Fitting an antibody to the charged helices of a DUF4404 protein

How do you grip a helical surface where acids, bases and small hydrophobic patches lie side by side? Burying a charge costs it its water, and a side chain that suits one turn of helix may be repelled by the next. That is the problem posed by our target, a DUF4404 domain-containing protein from an unclassified Lentisphaerota organism.

Here is the target: MPSRTIQELSEKIKNARIGKVEKDELVKLISSLKTELEGLSATNKEHAESIANFAEASAHEAVKKEQNPELREISIKGLTTSVEDFEALHPSLVKIVNRISVMLSNIGI

And here is the starting antibody Fv: VH: DVHLQESGPGLVKPSQSLSLTCYVTGYSITSRYAWTWIRQFPGNKLEWMGYISHKGIIYYNPSLKNRISITRDTSKNQFFLKLNSVTAEDTASYYCAAAYSYDIELLQYWGQGTTLTVSS VL: QIVLTQSPAIMSASPGEKVTLTCSASSTVDDTDLYWYQQKPGSSPKLWIYSARLLASGVPARFSGSGSGTSYSLTISSLEAEDGASYFCHQGDDDVGTFGGGTKLEIK

Here is the predicted structure of the unmutated complex.
């Protein structure tokens, strides 16, 4: 369930050891992602599930104590790839995912 | 880690074309990003010139659109800048960079830059 | 085309001082598309702040960004000697972005 995955992700971010400004912005973007995925799930359920799972994996790799840079890059690439086909019909979803990806690329380094 | 390195002739005569190569290592130019050219004039002013995206989509700064060409060679993992009909006003340091494709002005990785002088 | 104005062009300050650099836009910029770059002499620019307020990787916590609409700033809470550099704001209008003219911050 994309919404459940995104809700669990929001709680993980709230408890992560990252700066307050980054945490607040990322929680806001995750909430927007949840809304976009709820809309997408009505017609593209499997794609919405893929996006949610890659978002969770990307956030996990970005905030864990012992980071693996390769897994972090691969998971973020999976996230951005998962929305590439929605550029024309779901531009807001793609923009939100790209901003999450930028933040996750910059956290904890 | 994305690494970019510019290479070019250093000096070009007026009315000729300048040609620059960006060598990308550590990342495939077909995987992600908008592969971007920026230049910095004497006096430090920066100008975004254009990009070729990981999907091969090209966009140019309208101020340069009749003179500029950006291409790539995916088998060599390189992308290129050609600027025609140069004048002394094109003297600058030229940078290649990687930007996010949908927020293209976020220039995440930069090359070291190469100075190009247009002089008789 | 949005024009970004940074003034003054050159600013001097001593270590330990609080420094604020400004960036004014000729029309409204979405703060999520407002960036700052740091450039030291002889080096390329580096992404420093994105989305007006988020620090790029490796940027010290003494840096912060703020602003909205047409008025943005970069603040250094307690200046360090290594902060001497030029700082450029940059806006991410669709496929054409513009840079401010930069502020060169000199350490006394």
């Amino acid at each position: 369930m994309p919404s459940r995955t995104i809700q669990e992700l929001s709680e993980k971010i709230k408890n992560a050891r990252i700066g307050k400004v980054e945490k607040d912005e990322l929680v806001k973007l995750i909430s927007s992602l949840k809304t976009e995925l709820e809309g997408l799930s009505a017609t593209n359920k499997e794609h919405a599930e893929s996006i949610a799972n890659f978002a969770e994996a990307s956030a996990h790799e970005a905030v864990k104590k012992e980071q693996n840079p390769e897994l972090r890059e691969i998971s973020i690439k999976g996230l951005t790839t998962s929305v590439e086909d929605f550029e024309a019909l779901h531009p807001s979803l793609v923009k939100i995912v790209n901003r999450i990806s930028v933040m996750l690329s910059n956290i904890g380094i | 880690d994305v690494h970019l390195q510019e290479s070019g002739p250093g000096l070009v005569k007026p009315s000729q074309s300048l040609s620059l190569t960006c060598y990308v290592t550590g990342y495939s130019i077909t995987s992600r990003y908008a592969w971007t050219w920026i230049r910095q004039f004497p006096g430090n002013k920066l100008e975004w010139m254009g990009y070729i995206s990981h999907k091969g989509i090209i966009y140019y700064n309208p101020s340069l659109k009749n003179r500029i060409s950006i291409t790539r060679d995916t088998s060599k993992n390189q992308f290129f800048l050609k600027l025609n009909s140069v004048t002394a006003e094109d003297t600058a340091s030229y940078y290649c960079a990687a930007a996010y494709s949908y927020d293209i002005e976020l220039l995440q990785y930069w090359g070291q830059g190469t100075t190009l002088t247009v002089s008789s | 085309q949005i024009v970004l104005t940074q003034s003054p062009a050159i600013m001097s300050a001593s270590p330990g001082e609080k420094v604020t650099l400004t960036c004014s836009a000729s029309s409204t910029v979405d703060d999520t598309d407002l960036y700052w770059y740091q450039q030291k002499p002889g080096s390329s620019p580096k992404l420093w702040i994105y989305s007006a307020r988020l620090l790029a990787s490796g940027v010290p916590a003494r840096f912060s960004g703020s602003g909205s609409g047409t008025s943005y700033s970069l603040t250094i809470s307690s200046l360090e000697a290594e902060d001497g550099a030029s700082y450029f704001c940059h806006q991410g209008d669709d496929d054409v972005g513009t840079f401010g003219g930069g502020t060169k911050l000199e350490i006394k």

Numbering runs sequentially along each chain, without an antibody numbering scheme. Every structure and binding outcome here is a computer prediction, with nothing measured. Each round is compared with the parent sequence, the best design so far.

We begin with heavy-chain p.Asp103Trp + light-chain p.Tyr50Val, which comes out far behind in the prediction. The aspartate grazes target Lys95, Asn98 and Arg99, while the tyrosine rests against target Val102, Met103 and Asn106. The variant has no reliable pose, so we cannot tell whether added bulk, lost charge or the missing tyrosine ring is responsible.

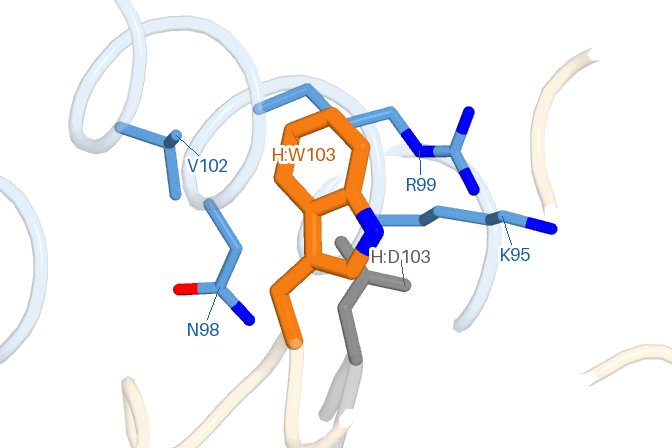
Heavy-chain p.Asp103Trp is overlaid on the earlier pose near target Lys95, Asn98, Arg99 and Val102, with the old side chain gray, the new one orange and the target blue. Each close-up shows one of several predicted models, with close polar atoms joined by dashes; the text counts only contacts that most of the models share.

Next comes heavy-chain p.Glu105Gln + light-chain p.Ala56Met, and predicted binding is stronger. Methionine lies against target Asn106, which alanine hardly reaches. Heavy-chain position 105 has no lasting contact with either side chain, though removing its charge could matter indirectly. Elsewhere, heavy-chain Lys55 gains a salt bridge to target Glu87. We cannot divide the credit, and both swaps enter the parent sequence.

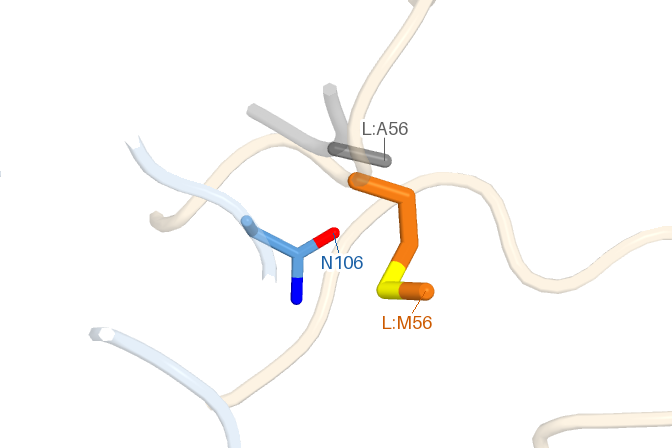
Light-chain p.Ala56Met is shown with target Asn106.

Heavy-chain p.Ser31Arg, on its own, is strongly favored by the calculation. Both serine and arginine merely brush target Glu84, so direct contact does not explain the gain. A positive charge near that acid may help settle the loops: heavy-chain Arg32 now hydrogen-bonds to target Asn98, and heavy-chain Tyr100 to target Glu87. We carry the arginine forward.

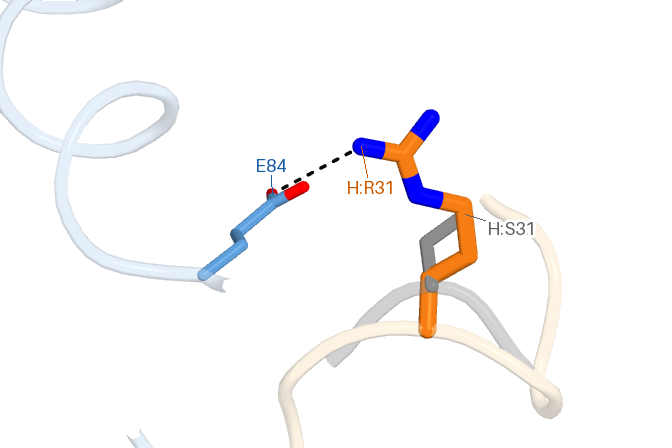
Heavy-chain p.Ser31Arg is shown near target Glu84, with the old binder overlaid on the new pose.

With heavy-chain p.Arg32Ser + p.Tyr100Trp, predicted binding is much weaker. Serine gives up arginine's contacts with target Thr80 and Asn98. Tryptophan settles against target Ser101, Val102 and Ser105, without tyrosine's hydrogen bond to Glu87. The new packing seems a poor trade for those polar contacts, and the parent sequence stands.

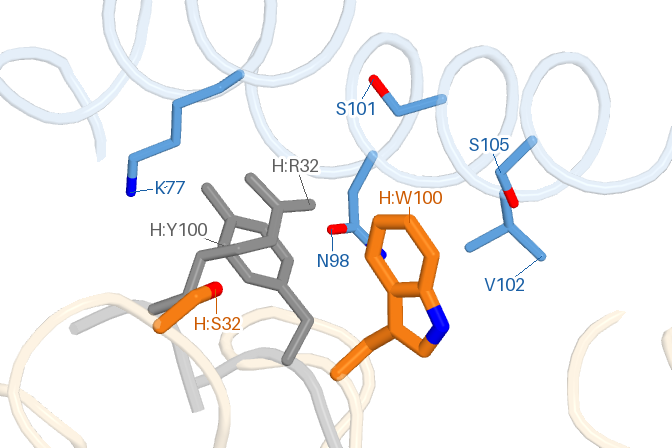
Heavy-chain p.Arg32Ser + p.Tyr100Trp is shown with target Lys77, Asn98, Ser101, Val102 and Ser105, with the old binder overlaid on the new pose.

Light-chain p.Ser57Arg comes out about level in the prediction. The backbone hydrogen bond to target Asn106 survives, as does packing against Asn106 and Ile109. A backbone bond needs no particular side chain, which may explain the tolerance, even with the new charge close to target Arg72. We keep serine.

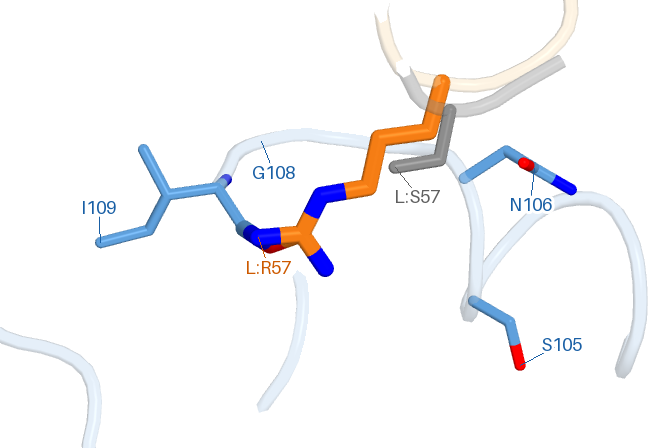
Light-chain p.Ser57Arg is shown with target Ser105, Asn106, Gly108 and Ile109.

The calculation disfavors our next pair, heavy-chain p.Asp103Glu + light-chain p.Thr32Gly. In the parent sequence, the aspartate now lies against target Lys95, hydrogen-bonds to Asn98 and forms a salt bridge with Arg99. Glutamate, one methylene longer, rests on target Val102 instead. Glycine loses threonine's backbone bond to target Arg99, and the pose shifts. Keeping the charge does not preserve the geometry here, though either swap could be the cause.

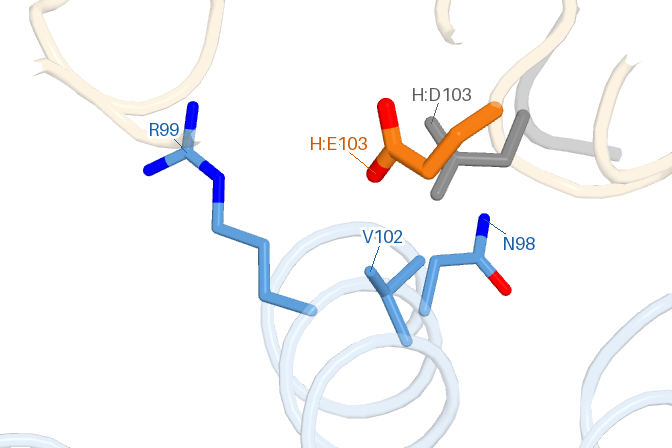
Heavy-chain p.Asp103Glu is shown with target Asn98, Arg99 and Val102, with the old binder overlaid on the new pose.

Light-chain p.Tyr35Asp falls far behind in the prediction. It turns a hydrogen bond with target Arg99 into a salt bridge, which sounds attractive. But the pose moves, and heavy-chain Arg32 and Tyr100 lose their bonds to target Asn98 and Glu87. Perhaps the ring supports the binding geometry, or another acid is costly to bury here.

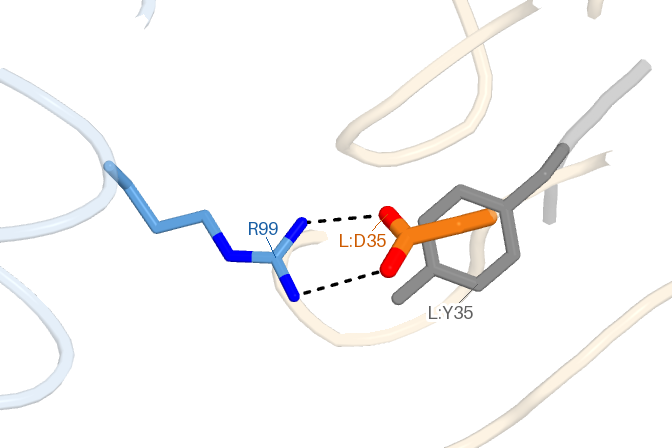
Light-chain p.Tyr35Asp is shown with target Arg99.

For heavy-chain p.Asp103His + p.Gln108Trp, predicted binding is weaker. Histidine leaves the target's basic patch and hydrogen-bonds to its Glu87. Where glutamine only skims target Val102, tryptophan spreads across Val102, Ser105, Asn106 and Ile109. The pose shifts, and the added surface apparently fails to repay the loss of the aspartate's interactions.

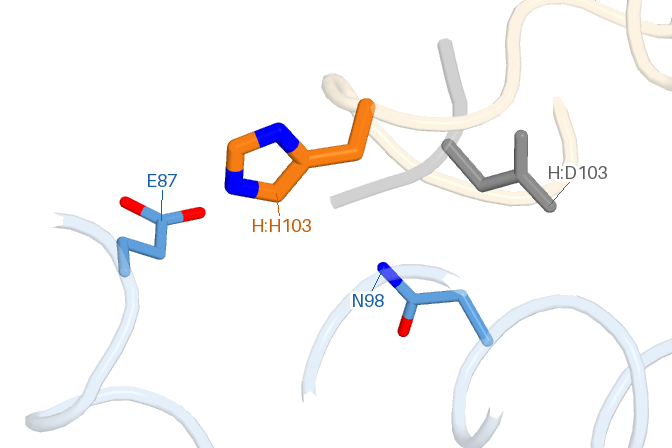
Heavy-chain p.Asp103His is shown with target Glu87 and Asn98, with the old binder overlaid on the new pose.

Heavy-chain p.Arg32Thr + p.Leu106Glu is heavily disfavored by the calculation. The swaps remove an arginine that reaches target Thr80 and Asn98, and a leucine that leans on target Arg99. An acid might seem a natural partner for Arg99, but no dependable pose emerges, so the new contacts are unknown.

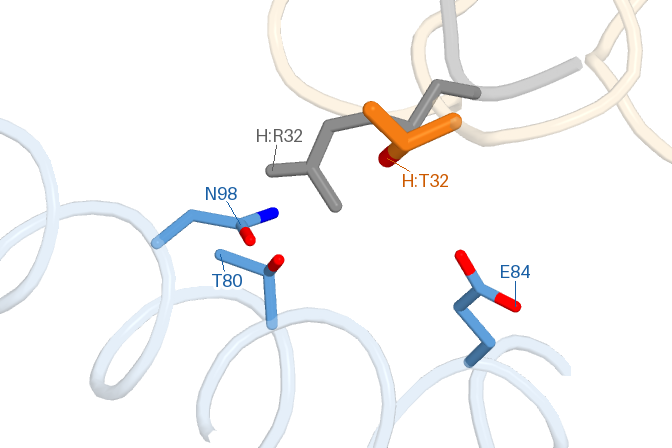
Heavy-chain p.Arg32Thr is shown with target Thr80, Glu84 and Asn98.

Now take heavy-chain p.Asp103Tyr + p.Gln108Asp, where predicted binding is far weaker. Like histidine, tyrosine turns to target Glu87, also touching Val94, and the salt bridge to Arg99 disappears. The new aspartate finds no consistent partner, and the pose shifts again. This suggests that heavy-chain position 103 suits a short acid, although every replacement comes with a second swap.

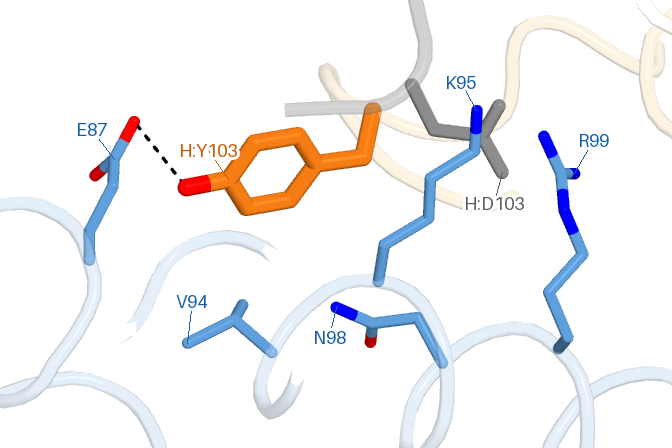
Heavy-chain p.Asp103Tyr is shown with target Glu87, Val94, Lys95, Asn98 and Arg99.

Heavy-chain p.Tyr100Phe + light-chain p.Asp33Ser ends up far behind in the prediction. Lacking the hydroxyl, phenylalanine cannot hydrogen-bond to target Glu87, and it moves from Val94 and Asn98 to Val102. Serine forfeits the aspartate's salt bridges with target Lys95 and Arg99. Either loss could matter, so we keep the parent sequence.

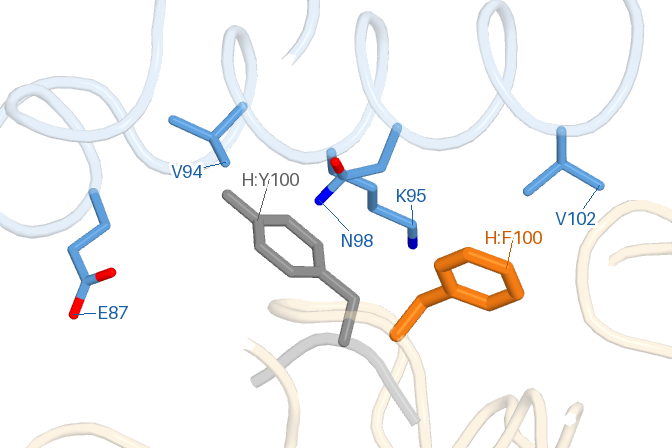
Heavy-chain p.Tyr100Phe is shown with target Glu87, Val94, Lys95, Asn98 and Val102.

Heavy-chain p.Tyr102Ile + light-chain p.Tyr35Phe comes out ahead in the prediction. Isoleucine keeps tyrosine's contacts with target Glu87 and Val94 and adds Pro91 and Lys95, suggesting that a compact, branched side chain nests better here. Phenylalanine gives up the hydrogen bond to target Arg99 but retains the ring that aspartate lacked. Heavy-chain Tyr100 also loses its bond to target Glu87, so that bond appears dispensable, while heavy-chain Arg32 and Lys55 gain backbone-mediated bonds with target Glu84. Both swaps join the parent sequence.

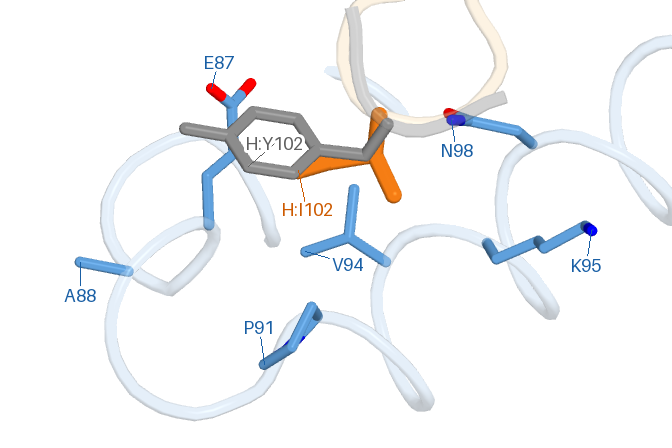
Heavy-chain p.Tyr102Ile is shown with target Glu87, Ala88, Pro91, Val94, Lys95 and Asn98.

Heavy-chain p.Ile102Tyr + light-chain p.Met56Ala restores two starting residues and is strongly disfavored by the calculation. Tyrosine hydrogen-bonds to target Glu87 but lets go of Pro91 and Lys95, and alanine scarcely reaches target Asn106. The recently gained bonds to target Glu84 vanish too. This supports the hydrophobic pair without telling us which member matters more.

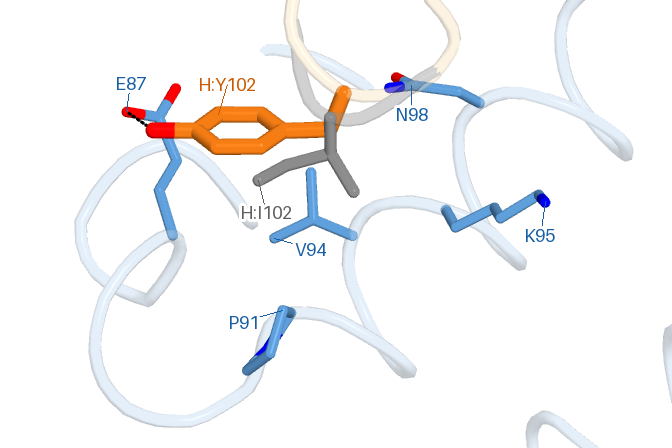
Heavy-chain p.Ile102Tyr is shown with target Glu87, Pro91, Val94, Lys95 and Asn98.

Predicted binding is weaker with heavy-chain p.Tyr100Lys + light-chain p.Thr32Ser. The tyrosine by now spans target Thr80, Asn98, Ser101 and Val102, whereas lysine holds only Asn98. Serine preserves the backbone bond to target Arg99, so the missing ring is the likelier explanation.

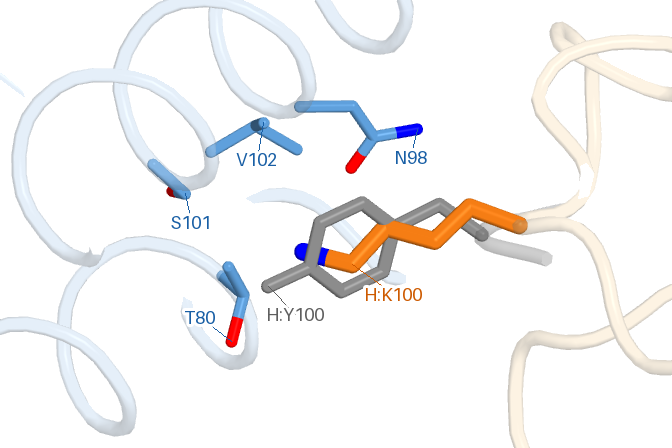
Heavy-chain p.Tyr100Lys is shown with target Thr80, Asn98, Ser101 and Val102.

Heavy-chain p.Arg31His + p.Tyr100Val comes out behind in the prediction. In the parent sequence, the arginine now hydrogen-bonds to target Thr81 and forms a salt bridge with Glu84. Histidine, shorter and mostly neutral, only grazes that acid. Valine, like lysine, retains just target Asn98. Lost reach at both positions plausibly accounts for the result.

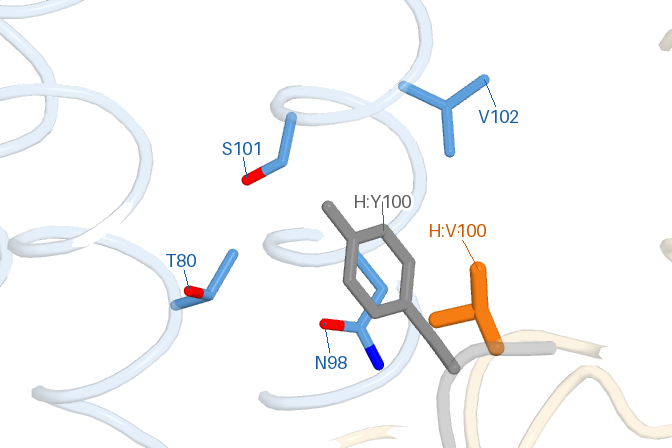
Heavy-chain p.Tyr100Val is shown with target Thr80, Asn98, Ser101 and Val102.

Our best design therefore carries heavy-chain p.Ser31Arg + p.Tyr102Ile + p.Glu105Gln and light-chain p.Tyr35Phe + p.Ala56Met. It comes out far ahead of the start in the prediction, with a confidently modelled interface.

Here is its sequence: VH: DVHLQESGPGLVKPSQSLSLTCYVTGYSITRRYAWTWIRQFPGNKLEWMGYISHKGIIYYNPSLKNRISITRDTSKNQFFLKLNSVTAEDTASYYCAAAYSIDIQLLQYWGQGTTLTVSS VL: QIVLTQSPAIMSASPGEKVTLTCSASSTVDDTDLFWYQQKPGSSPKLWIYSARLLMSGVPARFSGSGSGTSYSLTISSLEAEDGASYFCHQGDDDVGTFGGGTKLEIK

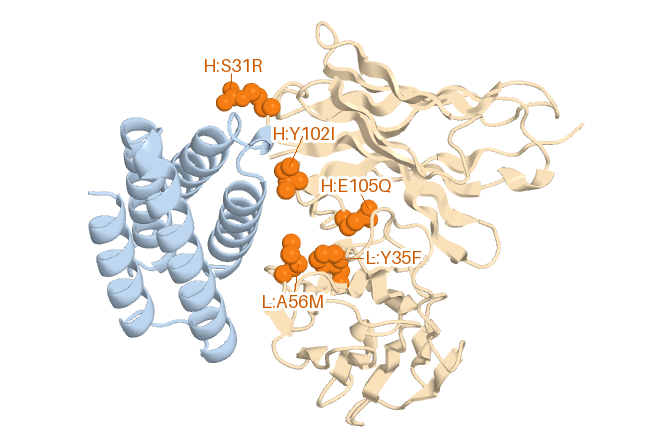
The whole final complex is shown with the target pale blue, the binder pale orange and side chains that differ from the start as orange spheres.

So what does this target want? The predictions favor long basic side chains at heavy-chain positions 31 and 32, facing target Thr80, Thr81 and Glu84, and short acids at heavy-chain 103 and light-chain 33, facing target Lys95 and Arg99. Between these charged patches, they favor a broad tyrosine at heavy-chain 100 and a compact isoleucine at heavy-chain 102, against target Pro91 and Val94. The preferred light chain has an aromatic ring at 35 and methionine beside target Asn106, while its Tyr50 and Leu54 cover target Met103. Since most swaps come in pairs, these individual preferences remain inferences.

The calculations argue against shortening the arginines, enlarging heavy-chain Asp103, or crowding further acids around target Arg99. An extra salt bridge or a wider contact is a poor bargain in these models when the rest of the interface has to move to accommodate it.